# Designing a minibinder against an Aha1-like domain

Target sequence: MDEPLRPVGDRWALRFERRFAHPPEKVWRAITEPEHLSRWYPFPATELDPRVGGTIRFSDGESAELQAEITEFLPPKVFAFREYDEETGTHELRIELHPDDDGCRMVFTHTFADKTWAAQTETGWMHCLDALTRALDESV

Starting binder sequence: MIFAYYAQFLMKYLSKEELKEILKKFSEEDKEEAKEKLIELLEKKNLKSEWEKRFIDFLKSSPPEEVEQLAAFALKRLIKKEQ

This is the structural model for those sequences.
């Protein structure tokens, strides 16, 4: 189940849990391949270097280019990355995939120092995770 | 970071002047009505992609106070970029 904003050391975390009627290997592709990631992540992904220290690049093809650094990469179980924002600091995202009968249970955690935008962040991830469910259901 | 990505969408389609006008409506009008006017303004732009349409859906599902804060963040970034 999703959890409200909670302290984690000197930072804050939002935790989401989803269950999918799709095996972990399919969910893994949806979160690590740029064309699939772009169907649900809040900004289009154009490149993903699948290794610790690799870069994820996000671009709308126009004026905005953003990136993240992969911090954990253990297929098909754990994918984590770090994004930096000049105003709100470092954001760490971690996705765990656990087999669940014929499907998959996903735990998505976002950890950050500045809770100013936590409510908007929670609303945004709920919307994105709904889009992930739709993308999984629509694909083979 | 997701909040920054969503602010980027507003900056792509709305000018500094449009954001200032919308924020004035948030302060002077019912916040739900101000949110609806922001969404109407965005829908008049030529949105082309599915991820941009998902952004509109996100705004519709968001509490108006959160949309106001997103607009304020986007305006702050636009002003900073011009300096």

The target is an Actinomycetes protein containing an Activator of Hsp90 ATPase homologue 1/2-like C-terminal domain. Its site combines nonpolar surfaces around Pro42, Phe43, Trp117 and Trp125 with acidic patches at Asp60/Glu62 and from Glu83 to Glu87. The 83-residue binder meets it with its N-terminus and helices 1, 4 and 5.

Every structure and outcome here is computed, with modelling rather than an experiment deciding how each design fares. Each trial makes swaps in the template, the best binder so far, and is compared with it.

## Trial 1: A4S, D57N, F73I

Binder Ala4 and Asp57 only graze target Asp85 and His127, respectively, while Phe73 rests on target Glu87 and Trp117. With the three swaps, predicted affinity falls sharply. Ser4 hydrogen-bonds to Asp85, Asn57 stays peripheral, and Ile73 keeps only Trp117. Serine, asparagine and isoleucine are not ideal helix formers, which may contribute, but no swap can be singled out.

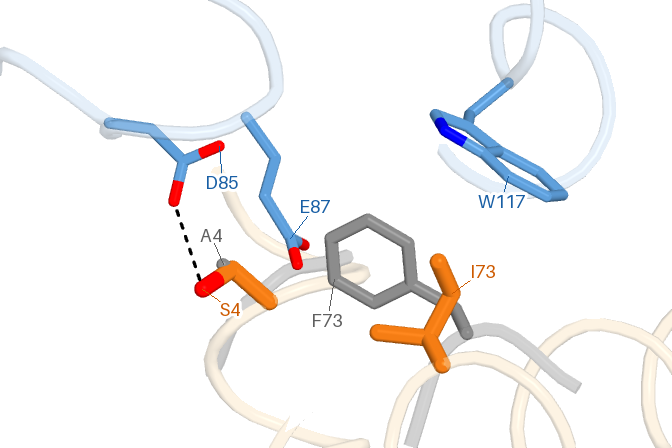
F73I and A4S, with old side chains gray, new ones orange, and target Asp85, Glu87 and Trp117 blue. Only one of the repeated predictions is pictured each time, with dashes for its possible hydrogen bonds; the discussion ignores those that don't recur across predictions.

## Trial 2: F73L

Binder Phe73, lying against target Glu87 and Trp117 from helix 5, becomes leucine. This is predicted to improve binding, and the design becomes the template. Leu73 keeps Trp117, and binder Phe3 gains contact with target Asp85 and Thr88. A smaller, helix-friendly hydrophobe may let its neighbours settle around the tryptophan.

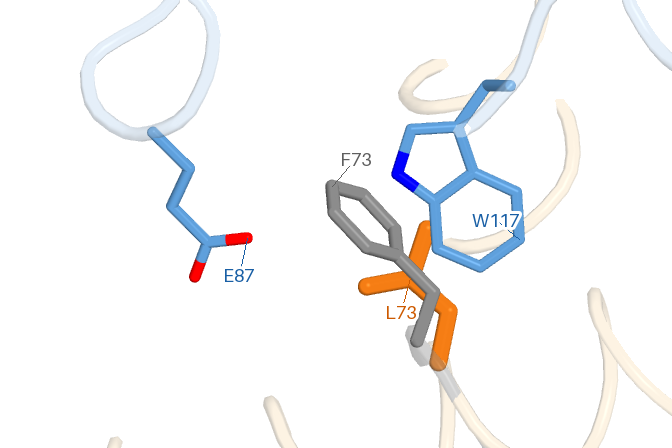
F73L beside target Glu87 and Trp117.

## Trial 3: Q8F, F58R, L70M

Binder Gln8 brushes target Ser63, Ala64 and Leu66, Phe58 covers target Thr123, Gly124 and His127, and Leu70 meets target Gln120. Predicted affinity drops steeply. Phe8 gains packing and Met70 keeps Gln120, but Arg58 holds only His127. Glycine leaves a flat spot on a helix that suits a ring, so uncovering Gly124 is a plausible cost.

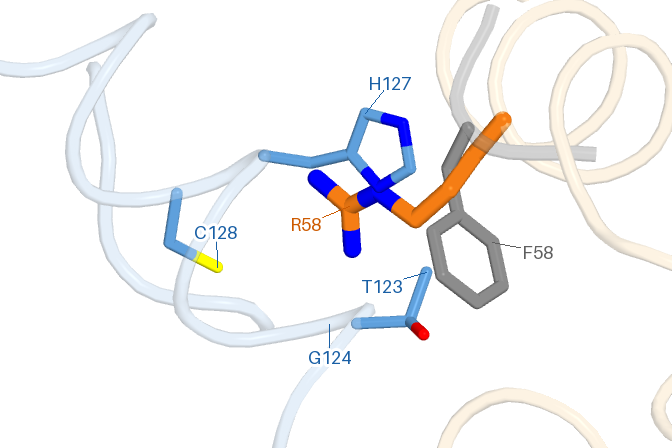
F58R with target Thr123, Gly124 and His127.

## Trial 4: F3P

Proline replaces binder Phe3, which touches target Asp85, Thr88, His91 and Trp117 from the start of helix 1. The swap is predicted to impair binding. Pro3 reaches only Trp117. A helix's first turn usually tolerates proline, so lost packing is a likelier cause than a broken helix.

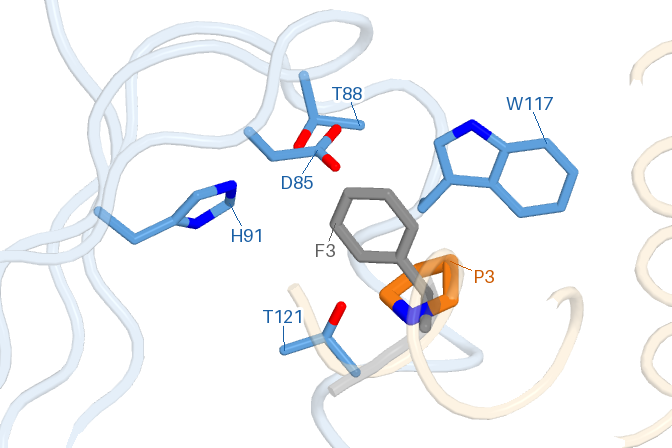
F3P among target Asp85, Thr88, His91 and Trp117.

## Trial 5: K12R, S62L, R77A

Binder Lys12 forms a salt bridge with target Glu62, Ser62 skims target Thr123, and Arg77 pairs with target Asp85 and Glu87. Together the swaps bring a large fall in predicted affinity. Arg12 bridges to target Asp60 and Leu62 leans on Thr123, but Ala77 has no lasting contact. Removing the positive charge beside the acidic patch probably outweighs the gains.

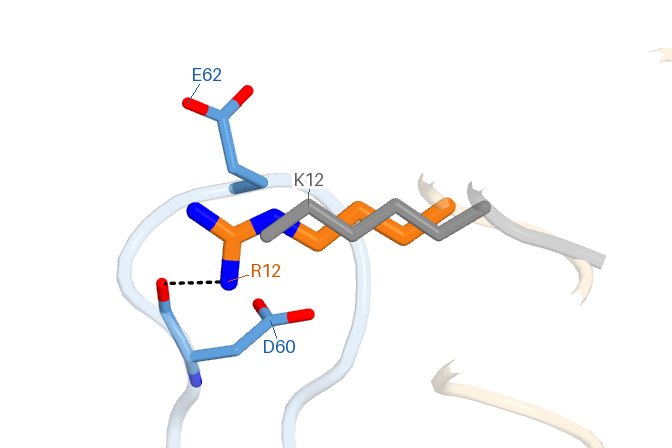
K12R near target Asp60 and Glu62.

## Trial 6: F3L, Q8N, K12R

In binder helix 1, Phe3 spans target Asp85, Thr88, His91 and Trp117, Gln8 sits loosely by target Ala64, and Lys12 pairs with target Glu62. The set is predicted to impair binding severely. Leu3 touches target Trp117 and Gln120, Asn8 makes little contact, and Arg12 turns to target Asp60 and Ser63. Losing the ring's reach may matter, although Arg12 could also be a burden.

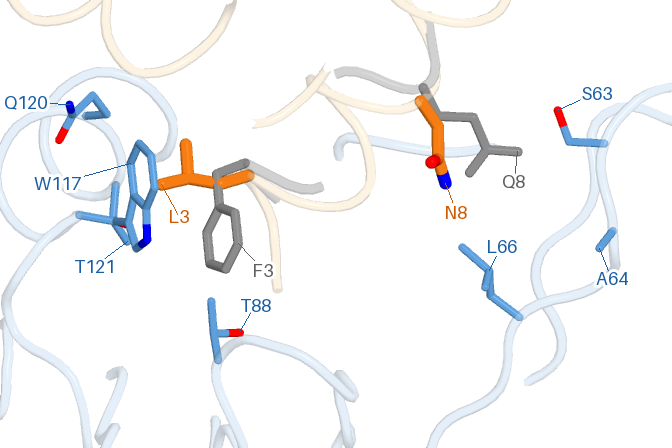
F3L and Q8N with target Ala64, Leu66, Trp117 and Gln120.

## Trial 7: F3P, E66D, R77K

Binder Phe3 again gives up its place by target His91 and Trp117 to proline. Binder Glu66 touches target Ala119, Gln120 and Thr123, and Arg77 bridges target Asp85 and Glu87. Predicted affinity rises, and all three swaps enter the template.

Pro3 again meets only Trp117, Asp66 makes a backbone hydrogen bond to Gln120, and Lys77 keeps both bridges while lying against Glu87. Binder Ala4 and Tyr5 also gain packing. Since F3P alone is unfavorable, E66D, R77K or both probably offset its cost or change how it fits.

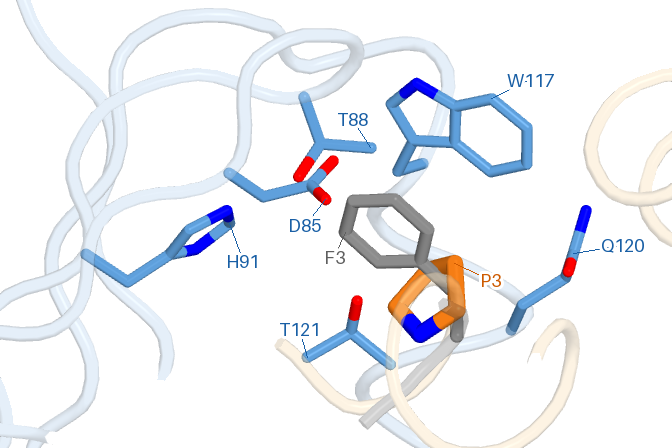
F3P with target Asp85, His91, Trp117 and Gln120.

## Trial 8: F9Y

This swap adds a hydroxyl to binder Phe9, which rests on target Phe43. Predicted affinity is about level, so the template stays. Tyr9 keeps Phe43 and hydrogen-bonds to the backbone of target Pro42. The bond may only repay the cost of taking the hydroxyl out of water.

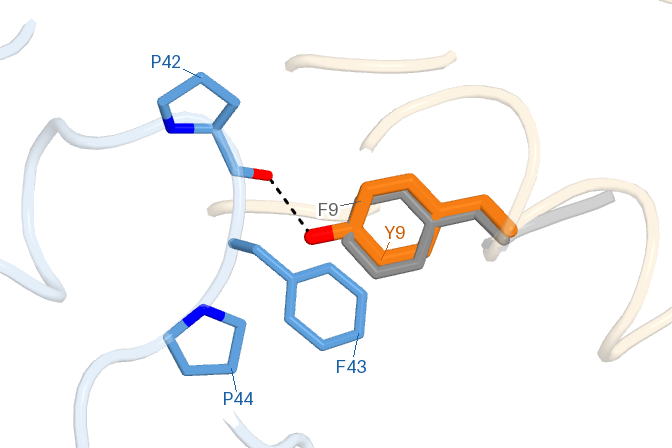
F9Y beside target Pro42, Phe43 and Pro44.

## Trial 9: K12H

Binder Lys12, now paired with target Asp60, becomes histidine. Predicted affinity falls. His12 touches target Glu62 but forms no salt bridge. Being shorter and mostly neutral, histidine is probably a poorer partner for this acidic loop.

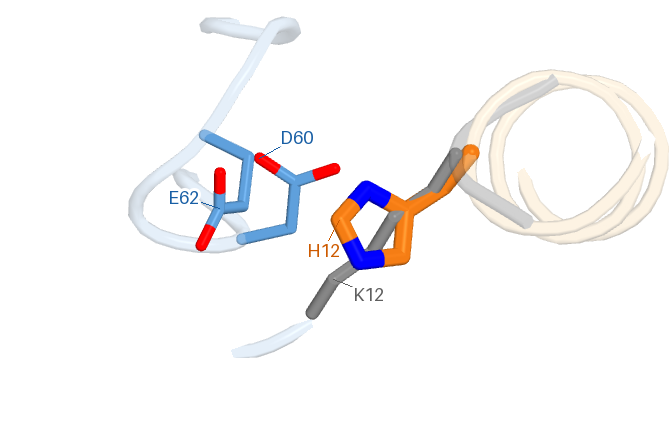
K12H with target Asp60 and Glu62.

## Trial 10: F9Y, W51N, S61D

Binder Phe9 and Trp51 lie on target Phe43 and Pro44, respectively, and Ser61 hydrogen-bonds to target His127. The combination is predicted to improve binding and becomes the template.

Tyr9 bonds to the target backbone at Pro42, Asn51 does so at Ser38, and Asp61 keeps the His127 bond. F9Y is neutral alone, which points to the other swaps or a joint effect. A small amide may suit the exposed backbone, and a carboxylate may hold histidine better than a hydroxyl does.

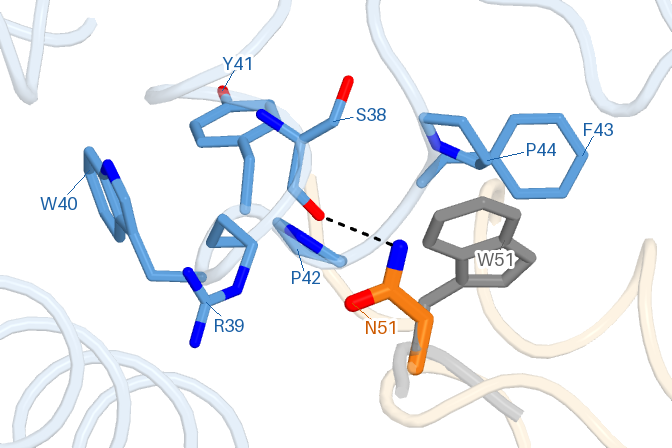
W51N along target Ser38 to Pro44.

## Trial 11: N51W, D66Y, K76H

Binder Asn51 bonds to target Ser38, Asp66 bonds to target Gln120, and Lys76 lies along target Glu87. Swapping them lowers predicted affinity. Trp51 and Tyr66 exchange their hydrogen bonds for packing, while His76 gains a bond to Glu87. Bulky rings may be poor substitutes for those polar contacts, and losing the lysine's charge could add to the cost.

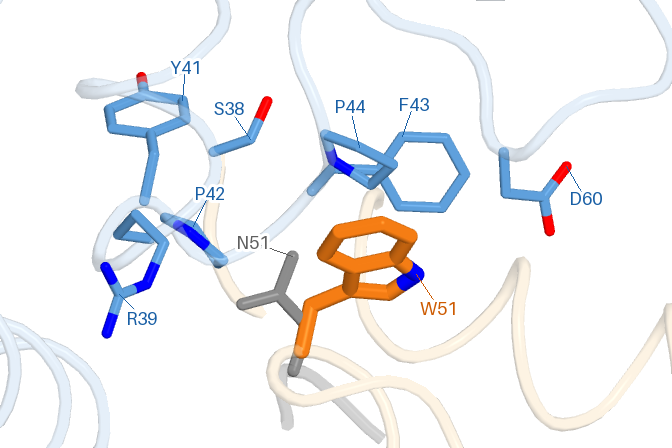
N51W near target Ser38, Phe43 and Pro44.

## Trial 12: M1Y, P3M, F58Q

Binder Met1 nestles among target Glu83, Asp85 and His91, Pro3 meets target Trp117, and Phe58 covers target Gln120, Thr123 and Gly124. Predicted affinity falls a long way. Tyr1 keeps the backbone bond to Glu83, Met3 adds Gln120, and Gln58 bonds to the Gln120 backbone but leaves Gly124. As in trial 3, a polar residue at position 58 is a suspect, though crowding at the N-terminus is also possible.

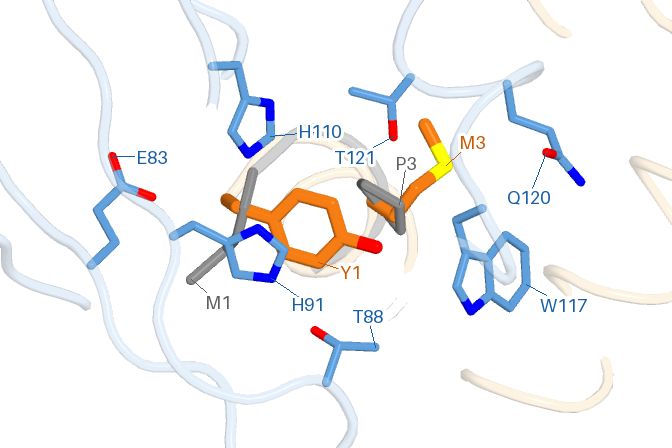
M1Y and P3M with target Glu83, His91, His110 and Trp117.

## Trial 13: Y9F, D61A, K77R

Binder Tyr9 and Asp61 hydrogen-bond to target Pro42 and His127, respectively, and Lys77 bridges target Asp85 and Glu87. These swaps are predicted to impair binding. Both hydrogen bonds disappear, and Arg77 pairs only with Asp85. The polar losses may add up, though their shares cannot be separated.

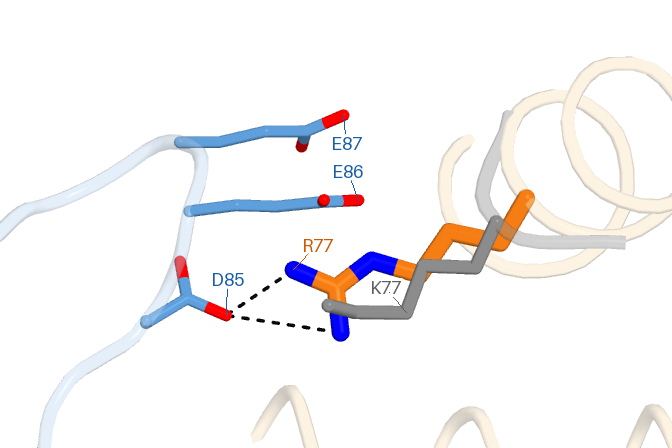
K77R beside target Asp85, Glu86 and Glu87.

## Trial 14: E29M

Methionine replaces binder Glu29, a loop residue with no lasting target contact. Predicted affinity hardly moves, and the swap is not kept. Met29 also stays clear of the target, which probably explains the result.

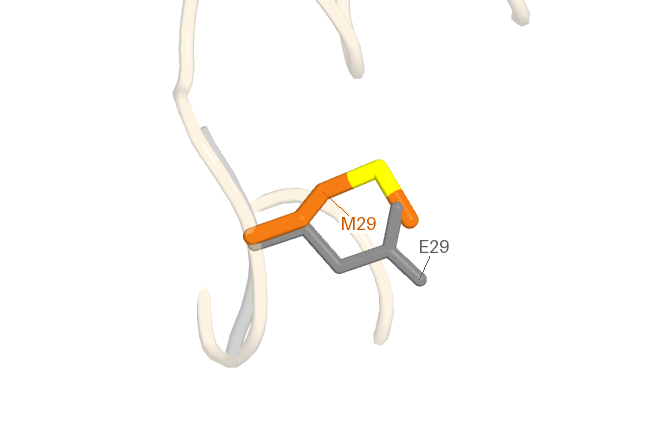
E29M, with no target residue near enough to draw.

## Trial 15: M1K, P3K, Q69F

Binder Met1 sits by target Glu83, Asp85 and His91, and Pro3 and Gln69 both touch target Trp117. Gln69 also hydrogen-bonds to target Thr116 and Gln120. The changes are predicted to impair binding greatly. Lys1 bridges to Glu83 but lies against nonpolar target Leu93 and Trp125, while Lys3 and Phe69 touch only Trp117. Partly burying a charge may be costly, and the loss of binder Leu73's contact with Trp117 could compound it.

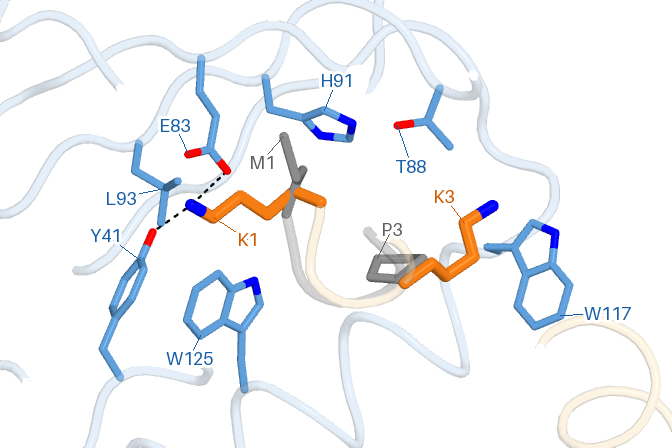
M1K and P3K among target Glu83, Leu93, Trp117 and Trp125.

## Trial 16: M1S

Binder Met1, bonded through its backbone to target Glu83 and resting on target Asp85 and His91, shrinks to serine. Predicted affinity holds steady, and the template is unchanged. Ser1 retains the backbone bond and the His91 contact, and adds a hydrogen bond to target Thr88. That bond may make up for the lost packing.

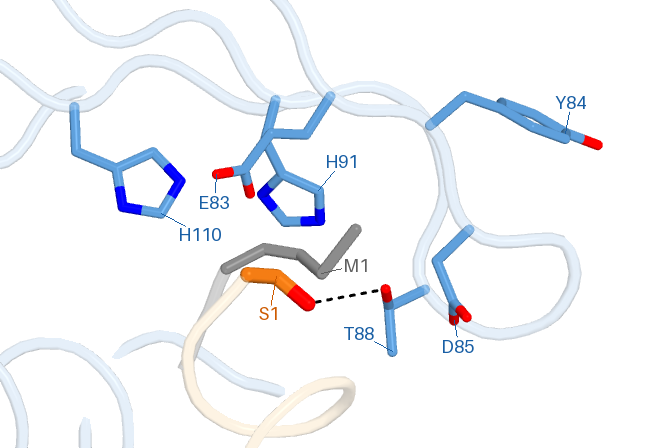
M1S with target Glu83, Thr88 and His91.

## Trial 17: N51M, S62T, Q69M

Binder Asn51 bonds to target Ser38, Ser62 grazes target Thr123, and Gln69 bonds to target Thr116 and Gln120. There is little change in predicted affinity, and none of the swaps is carried forward. Met51 lies on target Ser38, Phe43 and Pro44, Met69 lies on target Thr116 and Trp117, and Thr62 remains marginal. Flexible nonpolar packing apparently can stand in for these hydrogen bonds.

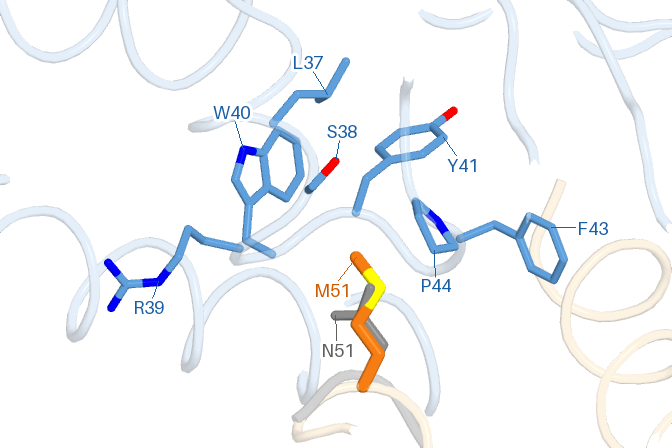
N51M beside target Ser38, Phe43 and Pro44.

## Trial 18: M1S, Y9W, D66Q

Binder Met1, Tyr9 and Asp66 hydrogen-bond to target Glu83, Pro42 and Gln120, respectively. Binding is predicted to stay much the same, so the template stands. Ser1, Trp9 and Gln66 preserve all three bonds, which may explain the tolerance. Trp9 also reaches target Pro44 and Asp60, while binder Lys12 loses its bridge to Asp60.

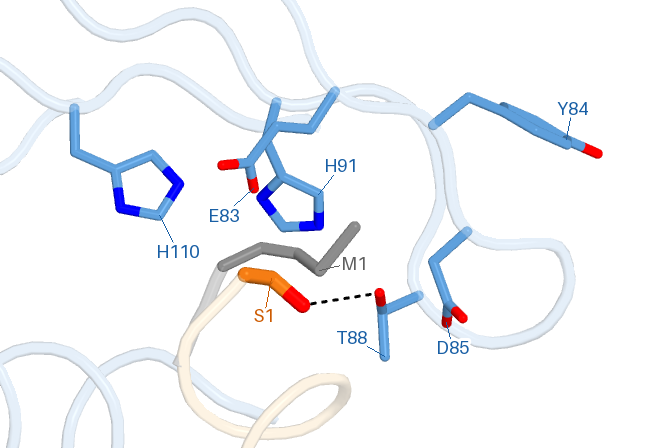
M1S near target Glu83, Asp85, Thr88 and His91.

## Trial 19: Y9Q, F58L, K81Y

Binder Tyr9 engages target Pro42 and Phe43, Phe58 covers target Gln120, Thr123 and Gly124, and Lys81 just reaches target Ser63. Predicted affinity declines. Gln9 keeps both partners, Leu58 loses Gln120, and Tyr81 makes no stable contact. The smaller side chains at 9 and 58 may cover the surface less well, and losing a positive charge near this acidic target may also count.

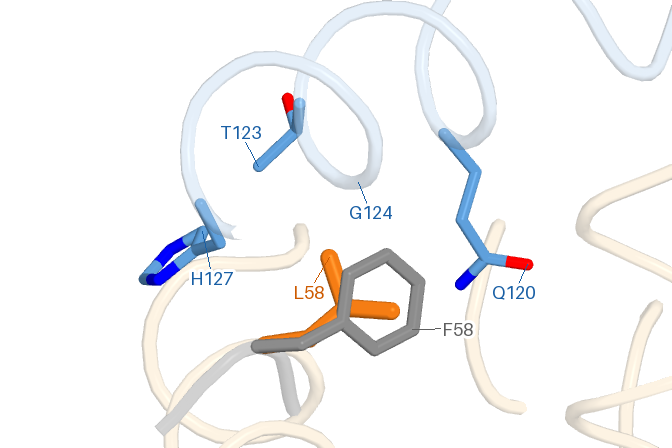
F58L with target Gln120, Thr123, Gly124 and His127.

## The resulting design: F3P, F9Y, W51N, S61D, E66D, F73L, R77K

The best design is the template from trial 10, which also carries the swaps from trials 2 and 7. Its predicted affinity is far above that of the start, and its interface is modelled with confidence.

Final binder sequence: MIPAYYAQYLMKYLSKEELKEILKKFSEEDKEEAKEKLIELLEKKNLKSENEKRFIDFLKDSPPEDVEQLAALALKKLIKKEQ

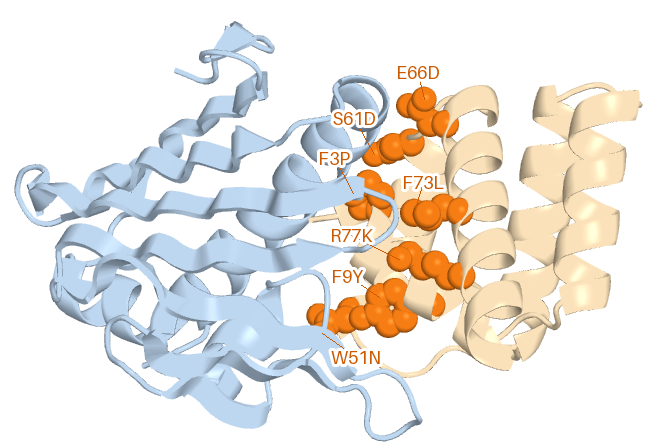
The final complex, with the target pale blue, the binder pale orange and side chains that differ from the start as orange spheres.

## What this target wants from a binder

The predictions favor a nonpolar centre. Binder Ile2 sits against target Pro42, Gly124 and Trp125, and Tyr5 lies on target Tyr41, Pro42 and Phe43 while bonding to target Glu83. Neither is varied, so their importance is inferred from contacts alone. Leucine is preferred to phenylalanine at binder position 73, beside target Trp117. Binder Phe58 appears to suit the flat spot at target Gly124, since every design replacing it fares worse, though always with other swaps present.

Around that centre, they favor positive charge facing the target's acids: binder Lys12 toward Asp60, and Lys77 and Lys80 toward the stretch from Asp85 to Glu87. Small polar residues serve well at binder positions 51, 61 and 66, although their gains appear only in combinations. Position 9 accepts phenylalanine, tyrosine or tryptophan, position 1 accepts serine, and methionines at 51 and 69 are tolerated together.

The predictions argue against histidine at binder position 12 and against F3P on its own. Less directly, they discourage removing the charge at 77, putting polar residues at 58, and adding lysines at the N-terminus. An extra hydrogen bond or contact does not by itself raise predicted affinity.